# Reading an antibody interface with a DUF448 protein, side chain by side chain

The target is a DUF448 domain-containing protein from Actinomycetes.

Target sequence: MAGPSPHRPERTCIGCRETAPRDQLMRLVREPAPDGTAPQIRLDPRKVAPGRGAWLHPDASCLDLALRRGGLARSFRGAVRTDQLLGDLEAFEPTIQWK

Starting antibody Fv, with heavy (H:) and light (L:) chains each numbered sequentially: VH: QVQLQQSGPRLVRPSQTLSLTCAISGDSVSNSGAAWSWIRQSPSRGLEWLGRTYMVPVWRNDYAVSVKSRITVNPDTSRNQFTLQLNSVTPEDTALYYCARLNFVTMSFDIWGQGTLVTVSS VL: QSALTQPASVSGSPGQSITISCTGTSSDVLDYDFVSWYQQHPDKAPKVLLYEVSKRASGVSSRFSGSKSGNTASLTISGLQAEDQADYHCSSEGINGGQVFGGGTKLTVL

Predicted structure:
Amino acid sequence: MAGPSPHRPERTCIGCRETAPRDQLMRLVREPAPDGTAPQIRLDPRKVAPGRGAWLHPDASCLDLALRRGGLARSFRGAVRTDQLLGDLEAFEPTIQWK
Amino acid sequence: QVQLQQSGPRLVRPSQTLSLTCAISGDSVSNSGAAWSWIRQSPSRGLEWLGRTYMVPVWRNDYAVSVKSRITVNPDTSRNQFTLQLNSVTPEDTALYYCARLNFVTMSFDIWGQGTLVTVSS
Amino acid sequence: QSALTQPASVSGSPGQSITISCTGTSSDVLDYDFVSWYQQHPDKAPKVLLYEVSKRASGVSSRFSGSKSGNTASLTISGLQAEDQADYHCSSEGINGGQVFGGGTKLTVL
């Protein structure tokens, strides 16, 4: 008895704009700012945080493309802050030179 | 209401530096949802994108290859403005110069300055 | 030559529909889903009409519509009016993250 075809959910990387299996991408999420300023973007390493997410290949070139092409502001529908994101990435994958 | 107000000289001699200023009201030059851009227009080349400055997460610049060796675009956060400097101008740099906001959410220039006609002539 | 090619001029009579094309190559346009269109009347700055191919900017009449097929985006103006006489420019993202413009199209309303 043949089962259904395997399915791997895919997402689009906001850096290179190519699709990849979800398990090959990092998830970024919006963290609301308590003072009403623009929200921070944070890494969601467990891929479980509620709300809108954006997906990024775990490499420095896709991070650079996402930042240069406005991919975060577009994905989250407005201005966002990214001053904590580099620290999140360095802690998560310290063997990559994210700069 | 977001508005862009341009200022700067209208006549520049060949080999000198063209300098223009764009003052922003109703938005911040540090707004990470925008890039602050310079675009020029001439009958022979139409609209020509020159470059931009933007803050994500540090100050960044992108410049058109055609002017990259001569152009600088700088933000000024204390005055909420940004500037164009184009070095070593020739008569071919004669054009109507615009500043404009690129909205990163729409990837479109949704706010434009009034334009400054700059003539490069002896 | 511009990275985006537009016809130099187009004309139409009041009440007609006209279409302006904007064609690029894959090497010159990074993502053709982010085409924008601008209207420019004489002695005025350009004004955004459409973004993301077909989305209208605030306050823009539904007579303006956009589409794309392959490397060609199109602006269509229906119910042509005298006030539509202007220059029209397309724009998209270039290879290195900058922006590029088409050469512009002069629309004459006869």

All structures and binding effects described here are computed by a structure prediction model, and none has been measured at the bench.

## CDR-L1 and CDR-H1

The first variant carries L:Asp31Ser in CDR-L1, where the aspartate forms a salt bridge with the target's Arg17. It is predicted to bind more tightly and becomes the best design so far. The serine makes no lasting contact with the target, so the contacts do not explain the gain. One possibility is that the bridge adds little, since L:Glu93 also pairs with Arg17.

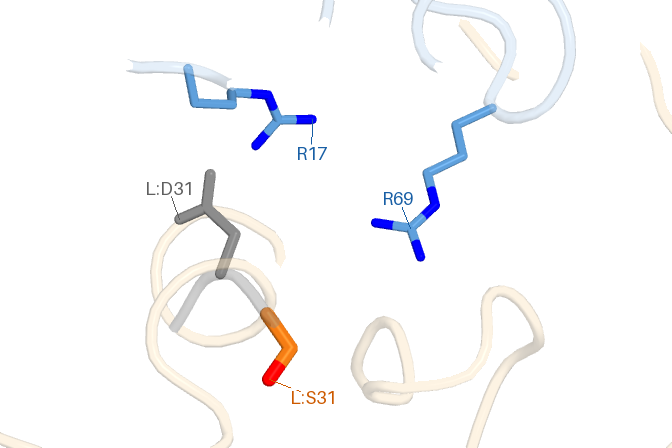
L:Asp31Ser, with the old side chain in gray, the new one in orange, and target residues Arg17 and Arg69 in blue. The close-ups each come from a single predicted structure, whose polar contacts are dashed; the discussion ignores those that don't recur across predictions.

In CDR-H1, H:Gly33Asp replaces a glycine that only brushes the target's Ala73 and Ala79. Computed binding goes down sharply, and the replacement is dropped. The model can no longer place the antibody reliably. Aspartate is probably too large or too polar for this spot, where the neighboring alanines offer nothing to balance its charge.

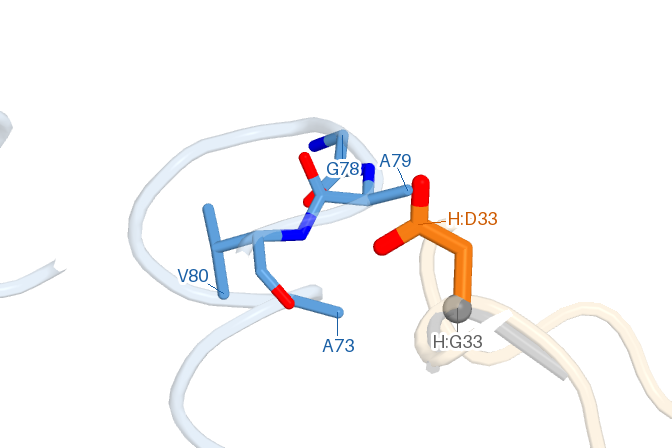
H:Gly33Asp superimposed on the earlier design's pose, with target Ala73, Gly78, Ala79 and Val80.

## The CDR3 loops

L:Gly97Asn changes a CDR-L3 glycine that has no persistent contact with the target. The variant is predicted to bind much more weakly, so the glycine stays. No dependable bound arrangement emerges, and there is no lost glycine contact to blame. Glycine may permit a backbone shape or a close fit that the loop needs.

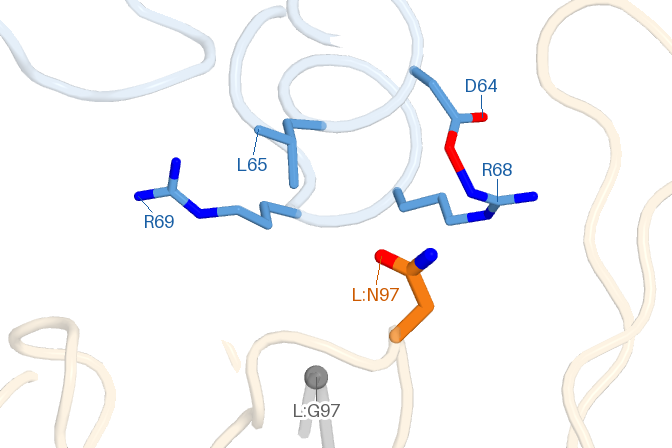
L:Gly97Asn with target Asp64, Leu65, Arg68 and Arg69.

H:Phe104Gln exchanges a CDR-H3 ring that lies against the target's Arg69 and Gly70 for a flexible amide. Computed binding falls steeply, and phenylalanine is retained. With glutamine, the antibody's position on the target is uncertain. A flat ring can cover both an arginine's hydrocarbon stem and the backbone exposed at a glycine, which glutamine probably does poorly.

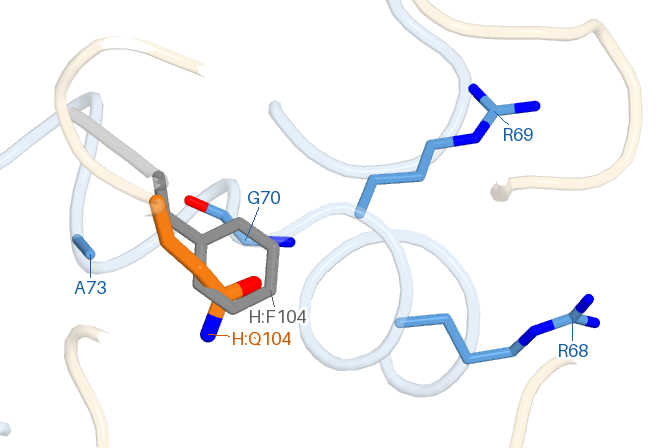
H:Phe104Gln beside target Arg68, Arg69, Gly70 and Ala73.

## CDR-H1 and the target's Ala79

H:Gly33Ala adds a methyl group to the CDR-H1 glycine that grazes the target's Ala73 and Ala79. This variant is predicted to bind far more tightly, and the replacement joins L:Asp31Ser in the best design so far. The alanine rests against Ala79, although a contact between H:Met107 and the target's Arg74 disappears. The methyl likely fills a small nonpolar gap without the bulk or charge of aspartate, and it may also steady the loop.

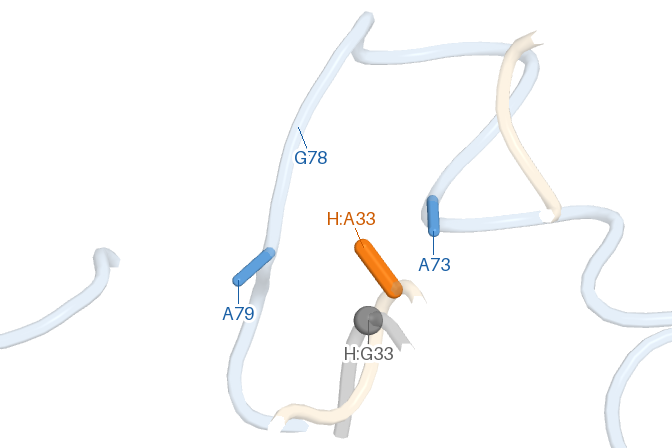
H:Gly33Ala with target Ala73, Gly78 and Ala79.

## Around the target's Arg68, Arg69 and Arg17

H:Arg52Tyr replaces a CDR-H2 arginine that donates a hydrogen bond to the backbone of the target's Arg68. Computed binding goes down, so the arginine is kept. Tyrosine makes only glancing contact with Arg68, and the hydrogen bond is gone. Its rigid ring probably cannot bring a donor to the place that the long, flexible arginine reaches.

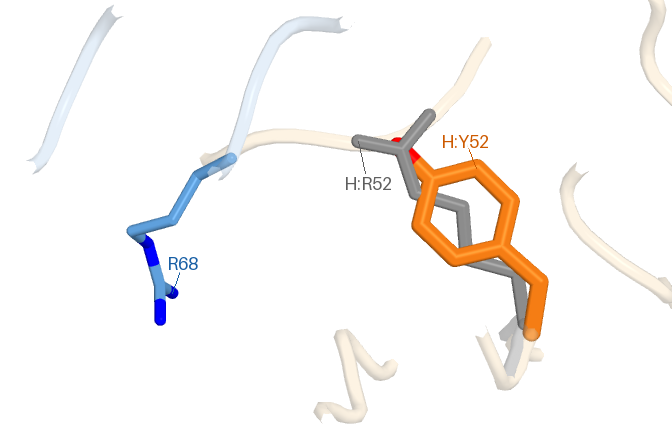
H:Arg52Tyr next to target Arg68.

In CDR-L3, L:Glu93Trp puts a large aromatic group in place of a glutamate that forms a salt bridge with the target's Arg17. The prediction is for much weaker binding, and the variant is set aside. Tryptophan leans on the target's Arg69, but the bridge is lost, as is the hydrogen bond from H:Arg52 to the target's Arg68. The new packing seems a poor substitute for charge pairing, and the ring may shift the interface as well.

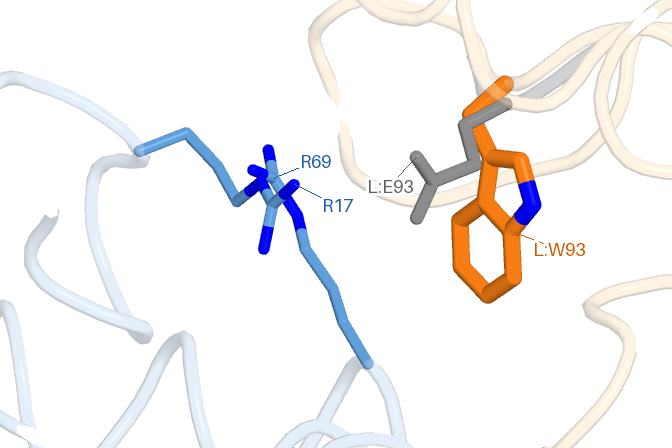
L:Glu93Trp with target Arg17 and Arg69.

Further along that loop, L:Ile95Asp alters an isoleucine that just reaches the target's Arg69. Computed binding is essentially unchanged, and the best design so far keeps isoleucine. The aspartate finds no stable partner. Even on an arginine-rich target, an added negative charge apparently needs suitable placement to help.

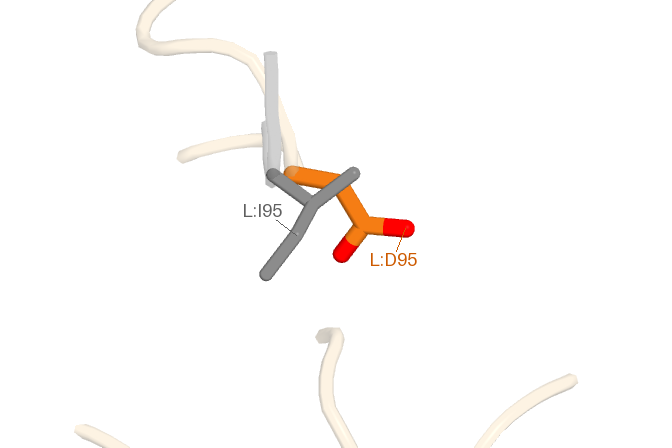
L:Ile95Asp, with no target residue near enough to be drawn.

## CDR-H2 along the target's Leu67 and Arg68

H:Pro57Asp replaces a CDR-H2 proline that sits against the target's Leu67 and Thr82. Computed binding goes up, making this the best design so far. The aspartate still contacts Leu67, while neighboring H:Val56 gives up its own Leu67 contact and gains a backbone hydrogen bond to Thr82. Removing the proline ring may let the loop settle differently. The aspartate forms no salt bridge, so any role for its charge is uncertain.

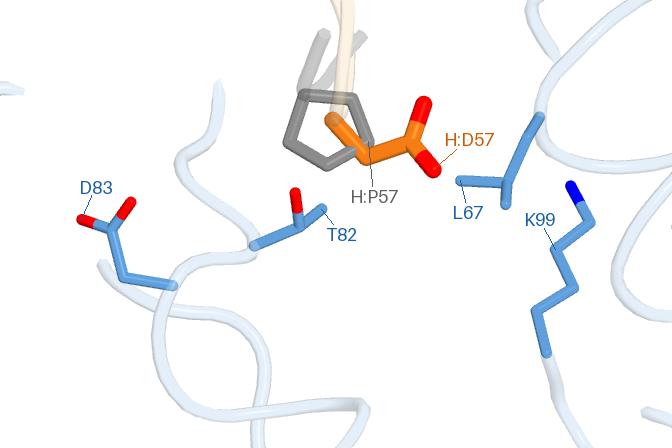
H:Pro57Asp among target Leu67, Thr82, Asp83 and Lys99.

H:Tyr54Phe removes the hydroxyl from a CDR-H2 tyrosine that, in the best design so far, lies against the target's Arg68 and hydrogen bonds to its backbone. The variant is predicted to bind about as tightly, and tyrosine remains. Phenylalanine preserves the packing without the hydrogen bond. That bond may bring little net benefit, because its partners must give up water to form it.

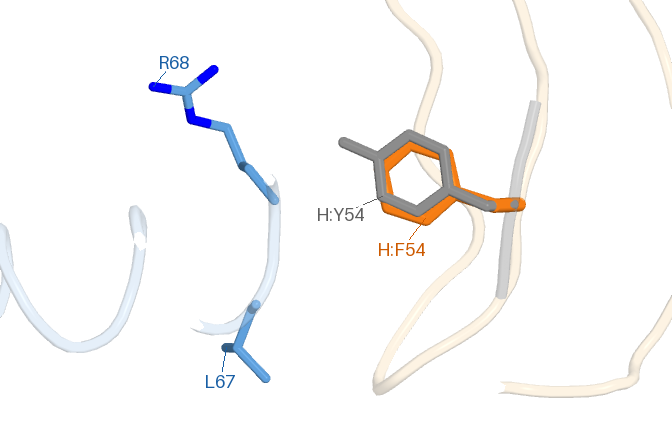
H:Tyr54Phe beside target Leu67 and Arg68.

## The target loop around Arg77 and Val80

In CDR-H3, H:Val105Thr swaps a methyl for a hydroxyl on a valine that contacts the target's Arg77. Predicted binding is far weaker, and the replacement is not carried forward. The model settles on no trustworthy complex. Since the two side chains have nearly the same shape, polarity is the likely cause: the hydroxyl may be shielded from water without finding a partner.

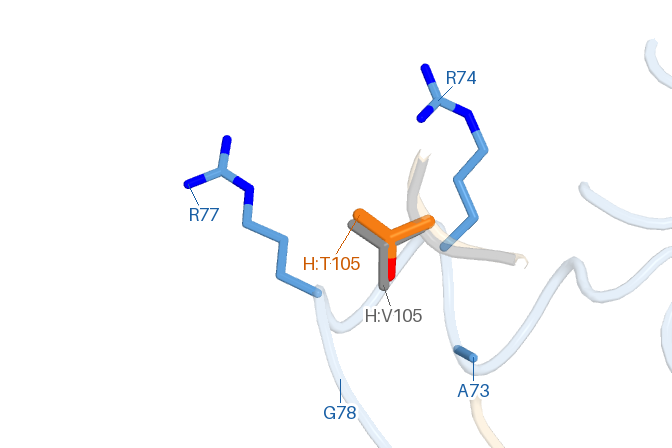
H:Val105Thr laid over the earlier design's pose, with target Ala73, Arg74, Arg77 and Gly78.

H:Ser32Glu replaces a CDR-H1 serine that hydrogen bonds to the backbone of the target's Val80. Computed binding drops a long way, so serine stays. Glutamate merely skims the target's Ala73, Val80, Arg81 and Thr82. H:Val56 returns to the target's Leu67 and loses its bond to Thr82, while H:Asp57 loses contact with Leu67. A charged glutamate cannot donate a hydrogen bond as serine does, and its length probably displaces the adjacent CDR-H2 contacts.

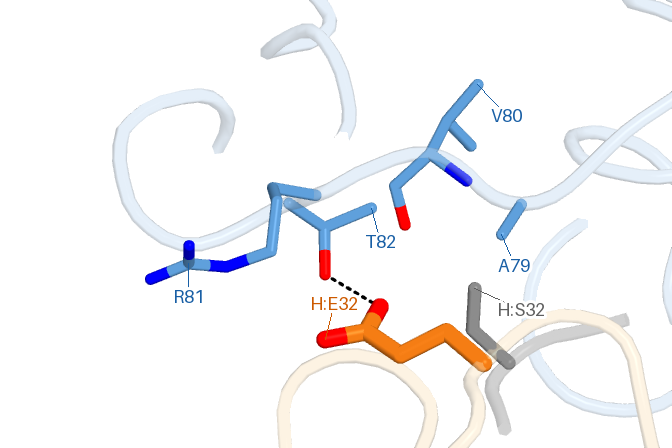
H:Ser32Glu with target Ala79, Val80, Arg81 and Thr82.

## The CDR3 loops near the target's Arg69

H:Phe104Tyr adds a hydroxyl to the CDR-H3 ring covering the target's Arg69 and Gly70. This variant is predicted to bind more weakly and is discarded. Tyrosine keeps the packing and hydrogen bonds to the backbone of the target's Arg68, and H:Val56 regains contact with the target's Leu67. However, H:Tyr54 loses its own bond to Arg68, and H:Arg60 stops resting against that residue. The hydroxyl appears to rearrange its surroundings at a cost greater than the new bond repays.

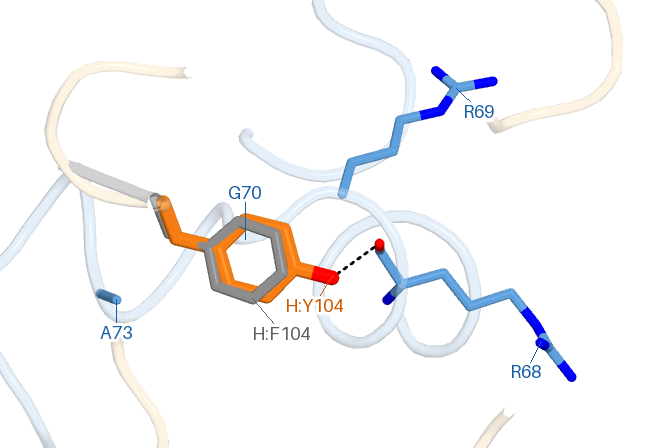
H:Phe104Tyr beside target Arg68, Arg69, Gly70 and Ala73.

L:Glu93Leu places a medium-sized nonpolar residue where the CDR-L3 glutamate pairs with the target's Arg17. A large fall in computed binding follows, and glutamate is retained. The predicted complex is too uncertain for its contacts to be read. Leucine and tryptophan differ greatly in size yet both fare badly, which points to the missing carboxylate as the shared cause.

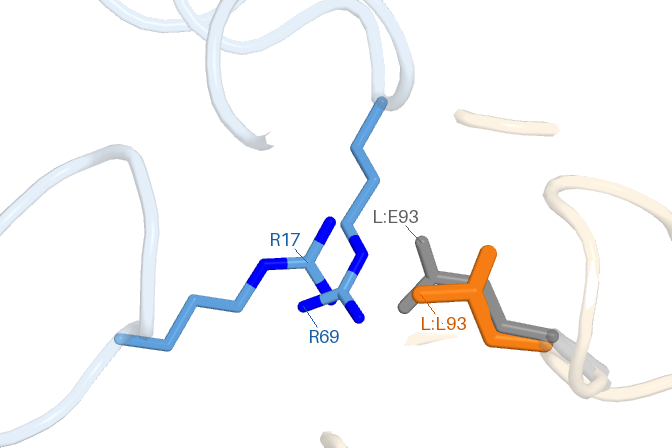
L:Glu93Leu superimposed on the earlier design's pose, with target Arg17 and Arg69.

## CDR-H2 and CDR-H1

H:Tyr54Leu replaces the CDR-H2 tyrosine that both contacts the target's Arg68 and bonds to its backbone. Computed binding holds about level, and the best design so far is unchanged. Leucine still nestles against Arg68, without the hydrogen bond. Together with the phenylalanine variant, this suggests that nonpolar contact is enough here, with or without a ring.

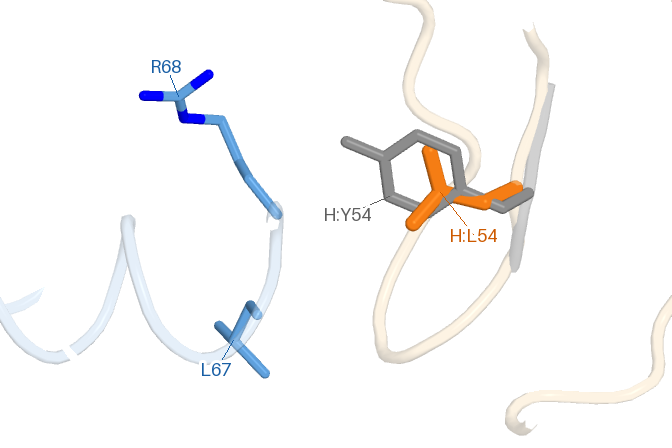
H:Tyr54Leu with target Leu67 and Arg68.

H:Asp57Gly removes the CDR-H2 side chain that rests on the target's Leu67. Computed binding goes down, and aspartate is kept. The glycine backbone hydrogen bonds to the target's Thr82 and H:Val56 takes up contact with Leu67, but H:Arg60 loses its packing against the target's Arg68. Glycine may leave the loop too mobile, where proline perhaps constrains it too much.

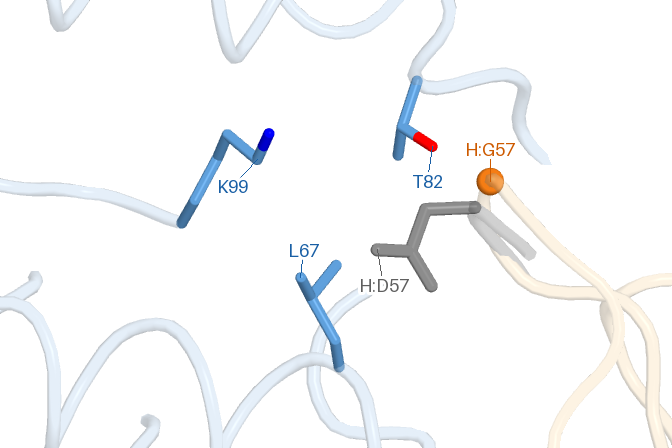
H:Asp57Gly near target Leu67, Thr82 and Lys99.

H:Ala33Val enlarges the CDR-H1 alanine that meets the target's Ala79. The variant is predicted to bind much more weakly, so alanine stays. Valine touches the target's Gly78 as well as Ala79, but wider contact need not mean a better fit. Its branched side chain probably crowds a space that suits a single methyl, consistent with the result for aspartate.

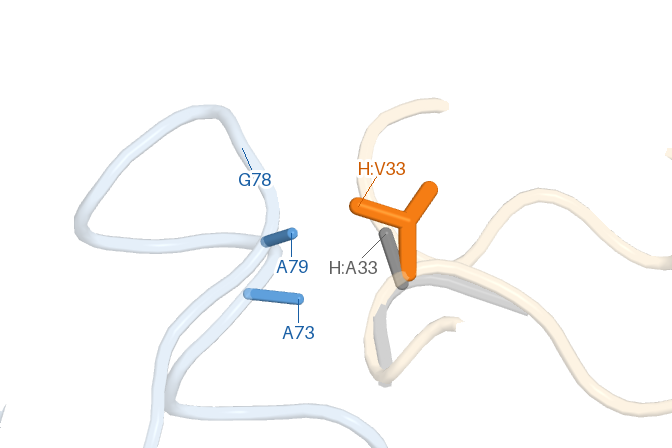
H:Ala33Val with target Ala73, Gly78 and Ala79.

## The whole interface

The best design overall combines L:Asp31Ser, H:Gly33Ala and H:Pro57Asp. It is predicted to bind far more tightly than the starting antibody, and its interface is modelled with confidence.

Final sequence: VH: QVQLQQSGPRLVRPSQTLSLTCAISGDSVSNSAAAWSWIRQSPSRGLEWLGRTYMVDVWRNDYAVSVKSRITVNPDTSRNQFTLQLNSVTPEDTALYYCARLNFVTMSFDIWGQGTLVTVSS VL: QSALTQPASVSGSPGQSITISCTGTSSDVLSYDFVSWYQQHPDKAPKVLLYEVSKRASGVSSRFSGSKSGNTASLTISGLQAEDQADYHCSSEGINGGQVFGGGTKLTVL

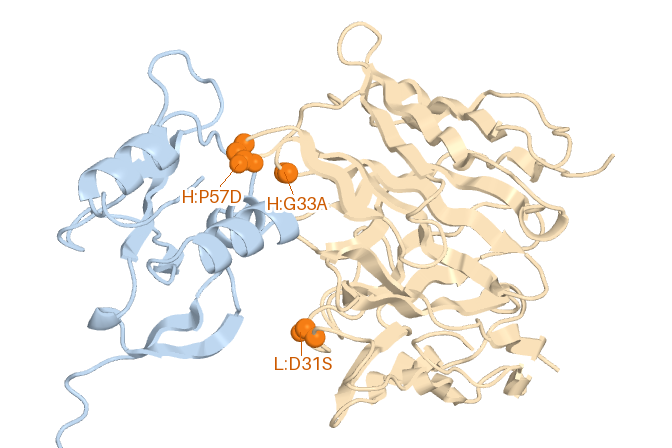
The whole final complex, with the target in pale blue, the antibody in pale orange and the side chains that differ from the start as orange spheres.

Along the target loop from Arg77 to Val80, the predictions favor small, closely fitted side chains. These are serine at H:32 to bond with the Val80 backbone, alanine at H:33 against Ala79, and nonpolar valine at H:105 against Arg77. Larger or acidic residues at the first two positions, or a hydroxyl at the third, carry heavy predicted costs.

Around the target's Asp64 to Gly70, they favor phenylalanine at H:104, arginine at H:52 to reach the Arg68 backbone, and aspartate over proline or glycine at H:57. Position H:54 is more forgiving, accepting tyrosine, phenylalanine or leucine. H:Arg60 and the framework residue H:Asp62 form modelled salt bridges with the target's Asp64 and Arg68, respectively, though no variant tests them directly.

On the light chain, the predictions favor glutamate at L:93 facing the target's Arg17, neutral serine over aspartate at L:31, and glycine over asparagine at L:97. L:Leu30 lies against the target's Arg69, and L:Phe34 against its Arg17 and Arg74, both untested. Throughout, the predictions argue against adding acids simply because the target is rich in arginine, and against gaining a contact at the expense of the fit around it.